# Substitutions in a minibinder against a DUF4252 domain-containing protein

The target is a DUF4252 domain-containing protein from Moraxellaceae.

Target sequence: MMKKIYISLLFLSGFSGQVYSAEIDQATANRFISNFYQAIHKHDMTTVSKMMDDKVTIKIVLAETTPQQTFTLTKVDYLQQWKAIWRFASDEKYELKNVKVNTLNGLAVVSLQGKQNRVFFGKKTVQENDLNIMLNNDQNRLKIVAINSNTKLG

Starting binder sequence: MIEQIKKVLDDIAKEYGVPIYFYKTDDGVVVKIDADKNDPNYRKIRSDLFVLAMMLNLDLKIESL

Predicted starting complex, target first:
Amino acid sequence: MMKKIYISLLFLSGFSGQVYSAEIDQATANRFISNFYQAIHKHDMTTVSKMMDDKVTIKIVLAETTPQQTFTLTKVDYLQQWKAIWRFASDEKYELKNVKVNTLNGLAVVSLQGKQNRVFFGKKTVQENDLNIMLNNDQNRLKIVAINSNTKLG
Amino acid sequence: MIEQIKKVLDDIAKEYGVPIYFYKTDDGVVVKIDADKNDPNYRKIRSDLFVLAMMLNLDLKIESL
Repeated sequence: MMKKIYISLLFLSGFSGQVYSAEIDQATANRFISNFYQAIHKHDMTTVSKMMDDKVTIKIVLAETTPQQTFTLTKVDYLQQWKAIWRFASDEKYELKNVKVNTLNGLAVVSLQGKQNRVFFGKKTVQENDLNIMLNNDQNRLKIVAINSNTKLG
Repeated sequence: MIEQIKKVLDDIAKEYGVPIYFYKTDDGVVVKIDADKNDPNYRKIRSDLFVLAMMLNLDLKIESL
């Protein structure tokens, strides 16, 4: 499938004018992403926010809607959505699978499959995400600079 | 279900000090947030409503001042 090749070419074009001197291996990316979702599971807004660049871009595509719906969020919107989830949900369980990292110009592009189980108003809900998360090294600290999600609700 | 949603909207309105109105129309359900869409409290309420609509598979139209 040629989608990954085209996405890589777009990222190369978009980041050629910015130099980030970070080498991020698979183990480091795994620990960072695990720590991010652990902070989410613990409702630790401070840690979640600190792991994200203030100018992070978030794009969510709802794959099962007709027509397909796309939402672009700021960091503030994204954090507020987690706050809303924490307010209304119970029995939260978060699973991460197939975590793959590709290092490009000192940046990591991490792809993974996330499964989020929650209870909303007594109803079990499942959210499945195909995620691409871009990390950079900002003054020896890893930060999320982009999140792209293809999301199924079920 | 409708009564639960109304109670949640009342709780959200009380938390942010912003009136929220819930209307049934011929084409569906409308929620009006009585704040300007650039108001930080509007954005917080909109995010709460987005999560509710998404998780409960509700088709909500959201309006502002």

All structures and outcomes described here are computed predictions, and none has been measured.

1. Substituting isoleucine 12 to leucine in the binder is expected to raise affinity for the target. In the binder's first helix, Ile12 packs against target Phe88, whereas Leu12 only grazes target Arg87. Elsewhere, binder Met54 gains contact with target Leu62. The differently branched side chain may let the helices settle better, although the local contacts do not explain the gain. This mutant becomes the parent sequence.

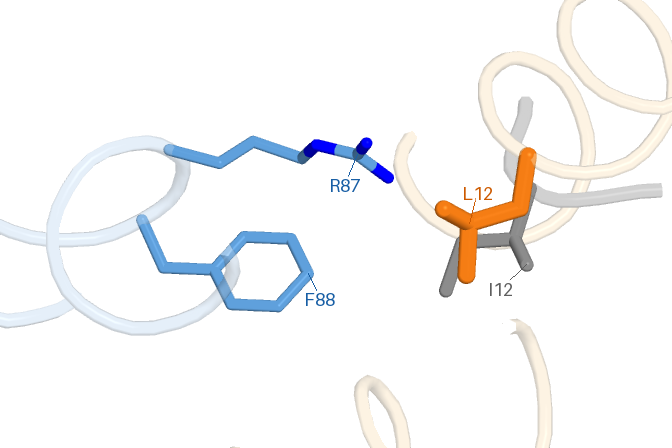
Isoleucine 12 to leucine, with the old side chain in gray, the new one in orange, and target Arg87 and Phe88 in blue. The close-ups each come from a single predicted structure, whose polar contacts are dashed; the text goes by what most predictions agree on, which may be fewer bonds.

2. The binder with glutamate 15 changed to threonine should bind the target less avidly than the parent sequence, according to the prediction. Glu15, in the first helix, forms a salt bridge with target Arg87. The mutant cannot be placed reliably on the target, plausibly because threonine is short and uncharged and cannot replace that pairing. Glu15 stays.

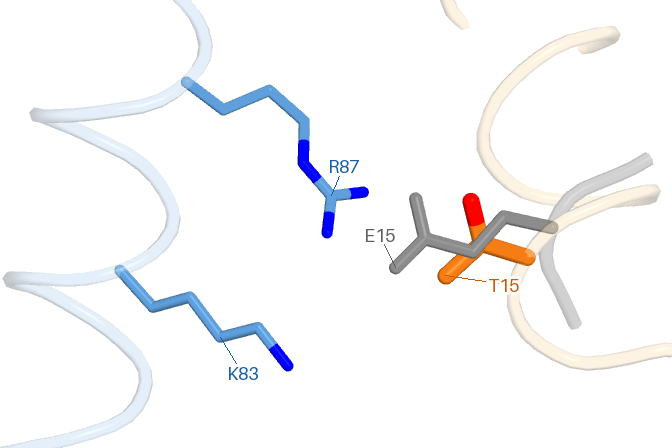
Glutamate 15 to threonine, with target Lys83 and Arg87.

3. Following substitution of glutamate 15 to tyrosine and aspartate 48 to arginine, the binder is predicted to bind far more weakly. Both original residues pair with target Arg87, and Asp48, in the second helix, also hydrogen-bonds to target Gln80 and touches target Ala84. No dependable complex emerges for the mutant. Removing both acids while bringing a positive charge near Arg87 probably turns attraction into repulsion, but the substitutions cannot be judged separately. Neither is kept.

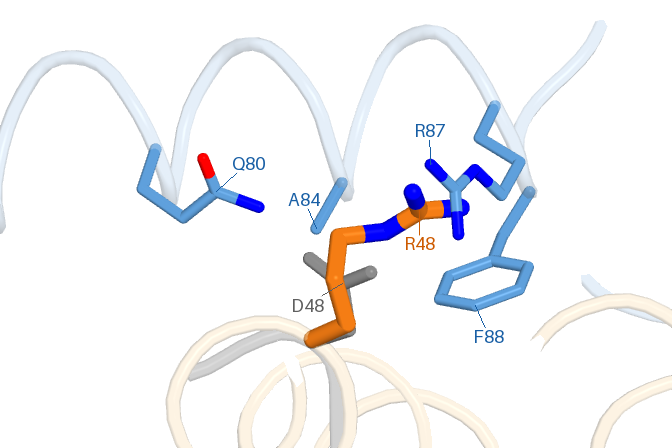
Aspartate 48 to arginine, with the mutant laid onto the parent's pose beside target Gln80, Ala84, Arg87 and Phe88.

4. For arginine 43 to methionine together with leucine 56 to methionine, the predicted outcome is a loss of affinity. At opposite ends of the binder's second helix, Arg43 forms a salt bridge with target Asp77 and Leu56 rests on target Phe121. The mutant's placement is uncertain. Loss of the charge pair is a plausible cause, though a more flexible side chain at position 56 could also contribute. The parent sequence stands.

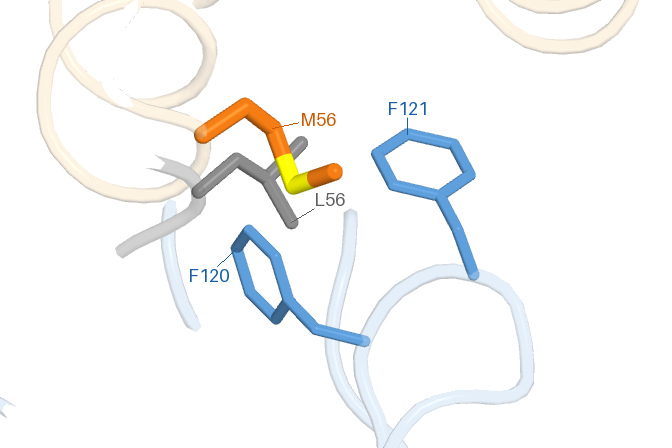
Leucine 56 to methionine, with target Phe120 and Phe121.

5. The mutant combining arginine 43 to asparagine and phenylalanine 50 to glutamine is modelled as a weaker binder than the parent sequence. It gives up the charge that pairs with target Asp77 and the second-helix ring that lies against target Phe71 and Gln81. Either loss could matter, and there is no trustworthy bound structure to show what the neutral amides do instead. Both substitutions are dropped.

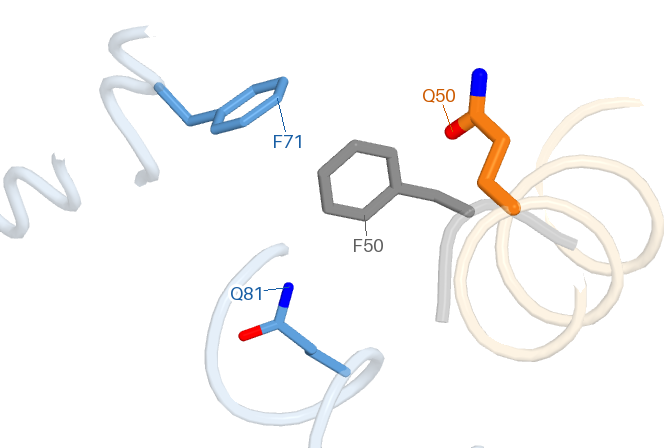
Phenylalanine 50 to glutamine, with target Phe71 and Gln81.

6. Substituting glutamine 4 to isoleucine in the binder is expected to leave affinity about the same. Both side chains reach from the first helix to target Phe121. A nonpolar residue is a reasonable partner for an aromatic ring, but here it adds no new contact. The parent sequence keeps Gln4.

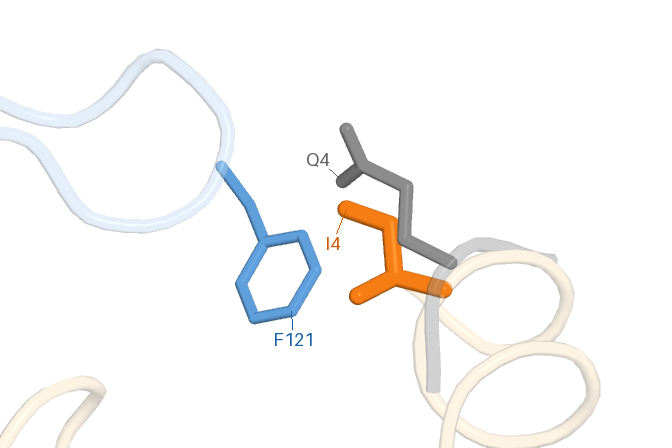
Glutamine 4 to isoleucine, with target Phe121.

7. The binder with valine 8 changed to tyrosine is predicted to bind less avidly than the parent sequence. Val8, in the first helix, sits against target Phe88 and Phe121, while the mutant has no well-defined position on the target. The space by these rings probably suits a small nonpolar side chain and cannot accept a bulky phenol. Val8 is retained.

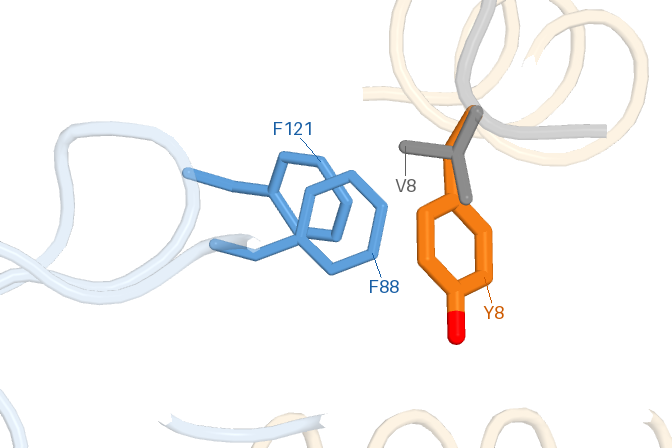
Valine 8 to tyrosine, with target Phe88 and Phe121.

8. Following substitution of aspartate 48 to glutamate, the binder is predicted to bind more strongly. Glu48 keeps the salt bridge to target Arg87, the hydrogen bond to target Gln80 and the contact with target Ala84, and now also packs along Gln80. Binder Tyr16 gains a hydrogen bond to target Lys83, and binder Met55 reaches target Thr125. The extra methylene seems to improve the fit while preserving the charge. Glu48 is carried forward.

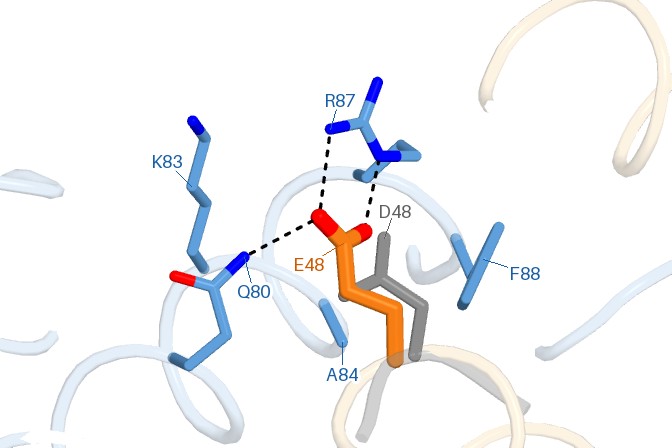
Aspartate 48 to glutamate, with target Gln80, Lys83, Ala84, Arg87 and Phe88.

9. For glutamine 4 to phenylalanine, the predicted outcome is essentially no change in affinity. Phe4 touches target Phe121, as glutamine and isoleucine do. Binder Leu56 picks up target Lys123, while binder Met55 loses target Thr125. Since polar, branched and aromatic residues fare alike, position 4 appears tolerant. The substitution is not adopted.

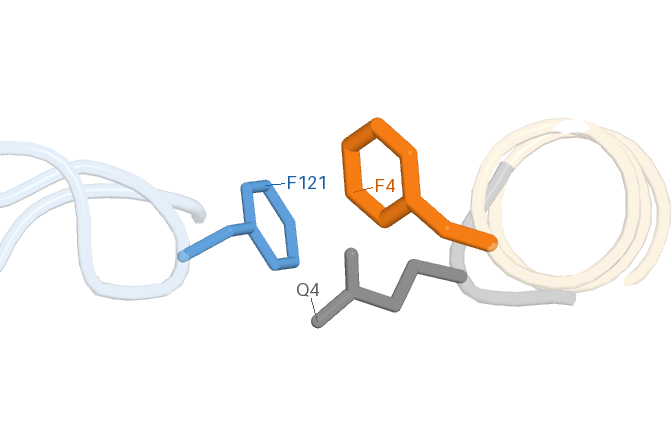
Glutamine 4 to phenylalanine, with target Phe121.

10. The methionine 55 to leucine mutant is computed to be a weaker binder than the parent sequence. Met55, late in the second helix, lies against target Phe120 and Thr125, and leucine retains only Phe120. The Thr125 contact also disappears in mutant 9 without evident cost, so its loss is an incomplete explanation. The longer, unbranched methionine may simply follow this surface better. Met55 stays.

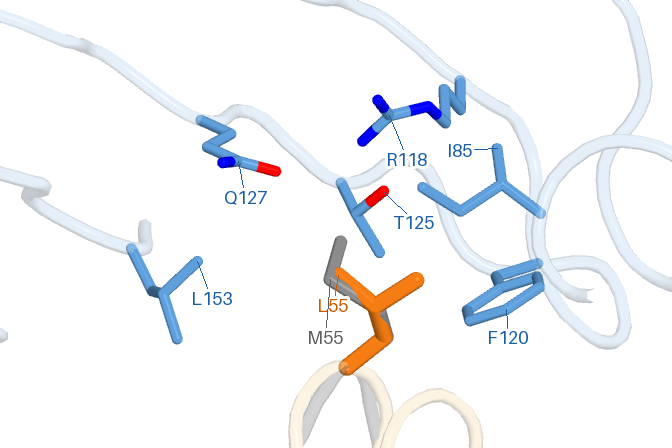
Methionine 55 to leucine, with target Ile85, Arg118, Phe120, Thr125, Gln127 and Leu153.

11. Substituting leucine 12 to tryptophan and leucine 52 to tyrosine in the binder is expected to lower affinity greatly. Trp12 still only brushes target Arg87, and Tyr52, in the second helix, meets target Phe121 as Leu52 does. Binder Met55 gains contact with target Arg118. These contacts do not account for the drop. One or both large rings may disturb packing between the binder's helices. Neither substitution is kept.

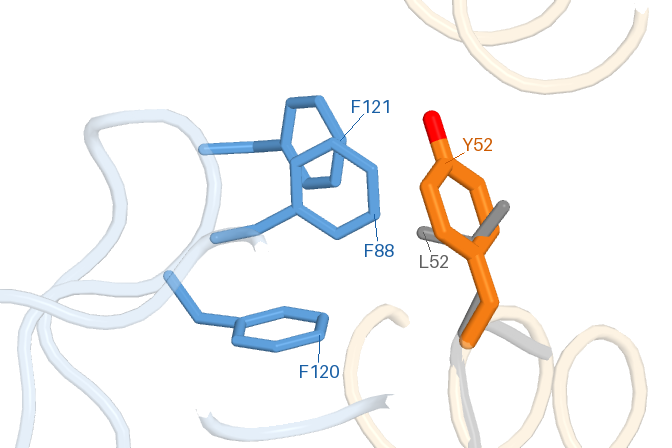
Leucine 52 to tyrosine, with target Phe88, Phe120 and Phe121.

12. The binder with methionine 55 changed to arginine is expected to bind less avidly than the parent sequence. On the target, the new side chain keeps Phe120, trades Thr125 for Leu153 and hydrogen-bonds to Gln127, but it also brings its positive charge close to Arg118. Binder Met54 meanwhile loses target Leu153. Repulsion and disturbed neighbouring packing probably outweigh the new hydrogen bond. Met55 is again retained.

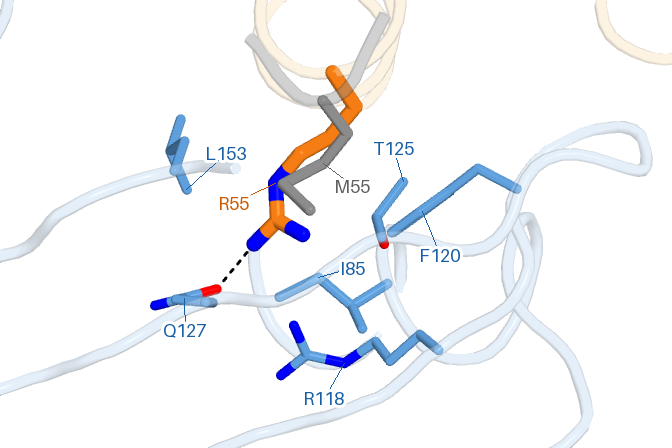
Methionine 55 to arginine, with target Ile85, Arg118, Phe120, Thr125, Gln127 and Leu153.

13. Following substitution of serine 47 to isoleucine, the binder is predicted to bind more strongly. From the second helix, Ser47 touches only target Gln80, whereas Ile47 spreads across Asp77, Gln80 and Gln81 of the target helix. These polar residues have methylene groups that a nonpolar side chain can cover, so the gain likely reflects better filling of the interface. Binder Met55 loses its contact with target Thr125. Ile47 enters the parent sequence.

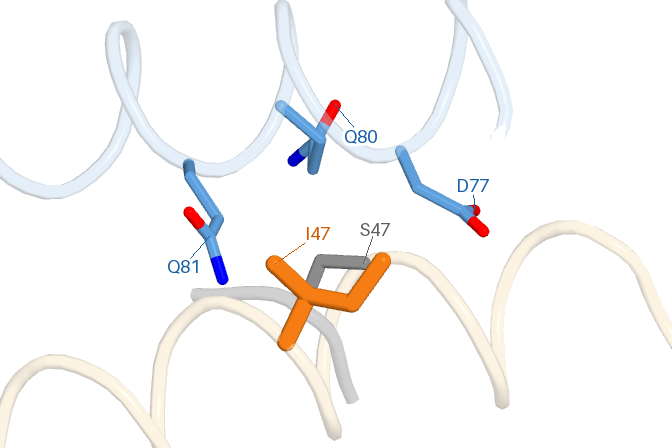
Serine 47 to isoleucine, with target Asp77, Gln80 and Gln81.

14. For glutamine 4 to valine together with aspartate 11 to threonine, the predicted outcome is a gain of affinity. Val4 keeps the contact with target Phe121, and Thr11 lightly touches target Arg87, where Asp11 has no steady target partner. Binder Leu12 now meets target Phe88, while target Arg87 gains packing from binder Glu15 and a hydrogen bond from binder Tyr16. Binder Leu56 loses target Phe121. The first helix appears to seat more closely, though neither substitution can be credited alone. Both are carried forward.

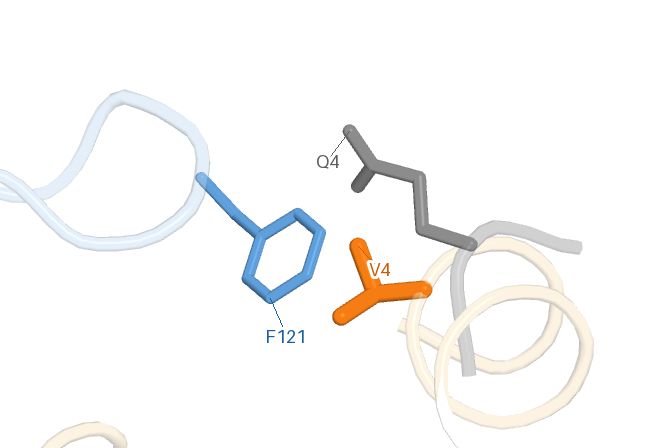
Glutamine 4 to valine, with target Phe121.

15. The mutant combining arginine 43 to lysine and leucine 56 to phenylalanine is modelled as a far weaker binder than the parent sequence. Despite its charge, Lys43 does not maintain the salt bridge with target Asp77, perhaps because it lacks arginine's reach and forked end. Phe56 touches target Phe120 and Lys123, as Leu56 does, but binder Leu52 loses target Phe121 and binder Met55 loses target Leu153. The broken bridge, the altered packing or both may be responsible. Neither substitution is retained.

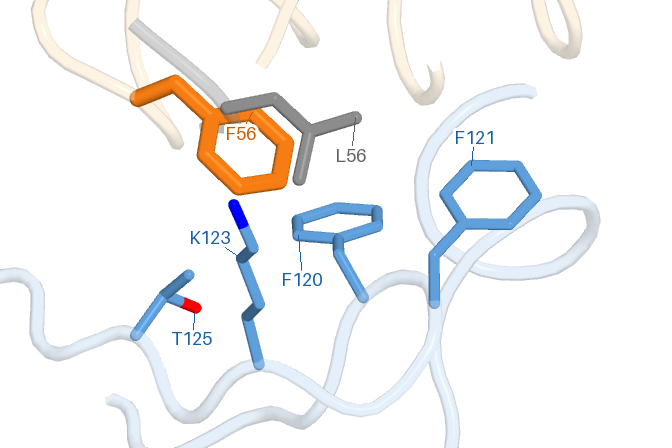
Leucine 56 to phenylalanine, with target Phe120, Phe121, Lys123 and Thr125.

16. Substituting lysine 7 to arginine and leucine 52 to valine in the binder is expected to raise affinity. In the first helix, Arg7 lies against target Phe121, which Lys7 only skims, and position 52 switches from that ring to target Phe88. Binder Leu12 loses contact with target Arg87, and binder Glu15 loses a salt bridge with target Lys83. The new pair may fit around the target's rings better, although their separate effects are unknown. Both are kept.

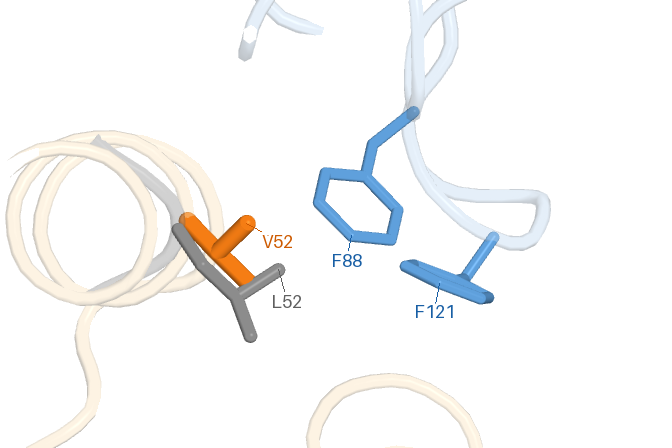
Leucine 52 to valine, with target Phe88 and Phe121.

Mutant 16 is the best design overall. It differs from the start by Val4, Arg7, Thr11, Leu12, Ile47, Glu48 and Val52, and it is predicted to bind far better, with a confidently modelled interface.

Final binder sequence: MIEVIKRVLDTLAKEYGVPIYFYKTDDGVVVKIDADKNDPNYRKIRIELFVVAMMLNLDLKIESL

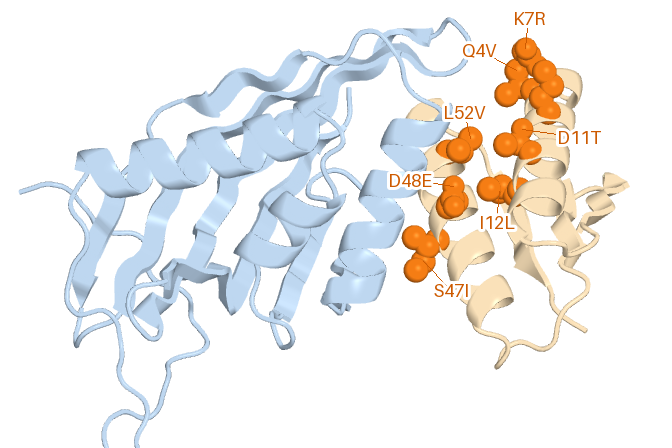
The final complex, with the target in pale blue, the binder in pale orange and the side chains that differ from the start as orange spheres.

Against this target, the predictions favor a pair of helices that combine matched charges with closely fitted nonpolar packing. Along the target helix, they favor acids at binder positions 15 and 48 to pair with target Arg87, with glutamate preferred to aspartate at 48, and arginine at 43 to reach target Asp77. Binder Tyr16 hydrogen-bonds to target Gln80 and Arg87. Binder Ile47 covers target Asp77, Gln80 and Gln81, flanked by binder Lys44 and Val51, whose alternatives are untested.

Around target Phe88 and Phe121, the favored design uses the small to medium side chains of Val8, Thr11, Leu12 and Val52, with Arg7 alongside and a tolerant position 4. Binder Phe50 meets target Phe71, and binder Met54, Met55 and Leu56 cover the nonpolar patch of target Leu62, Phe120 and Leu153.

The predictions disfavor removing the acid at binder position 15, placing tyrosine at 8, and replacing Met55 with leucine or arginine. On the less certain evidence of paired substitutions, they also disfavor a positive charge at 48, replacing Arg43 even with lysine, losing the ring at 50, and adding large aromatic residues at 12, 52 or 56.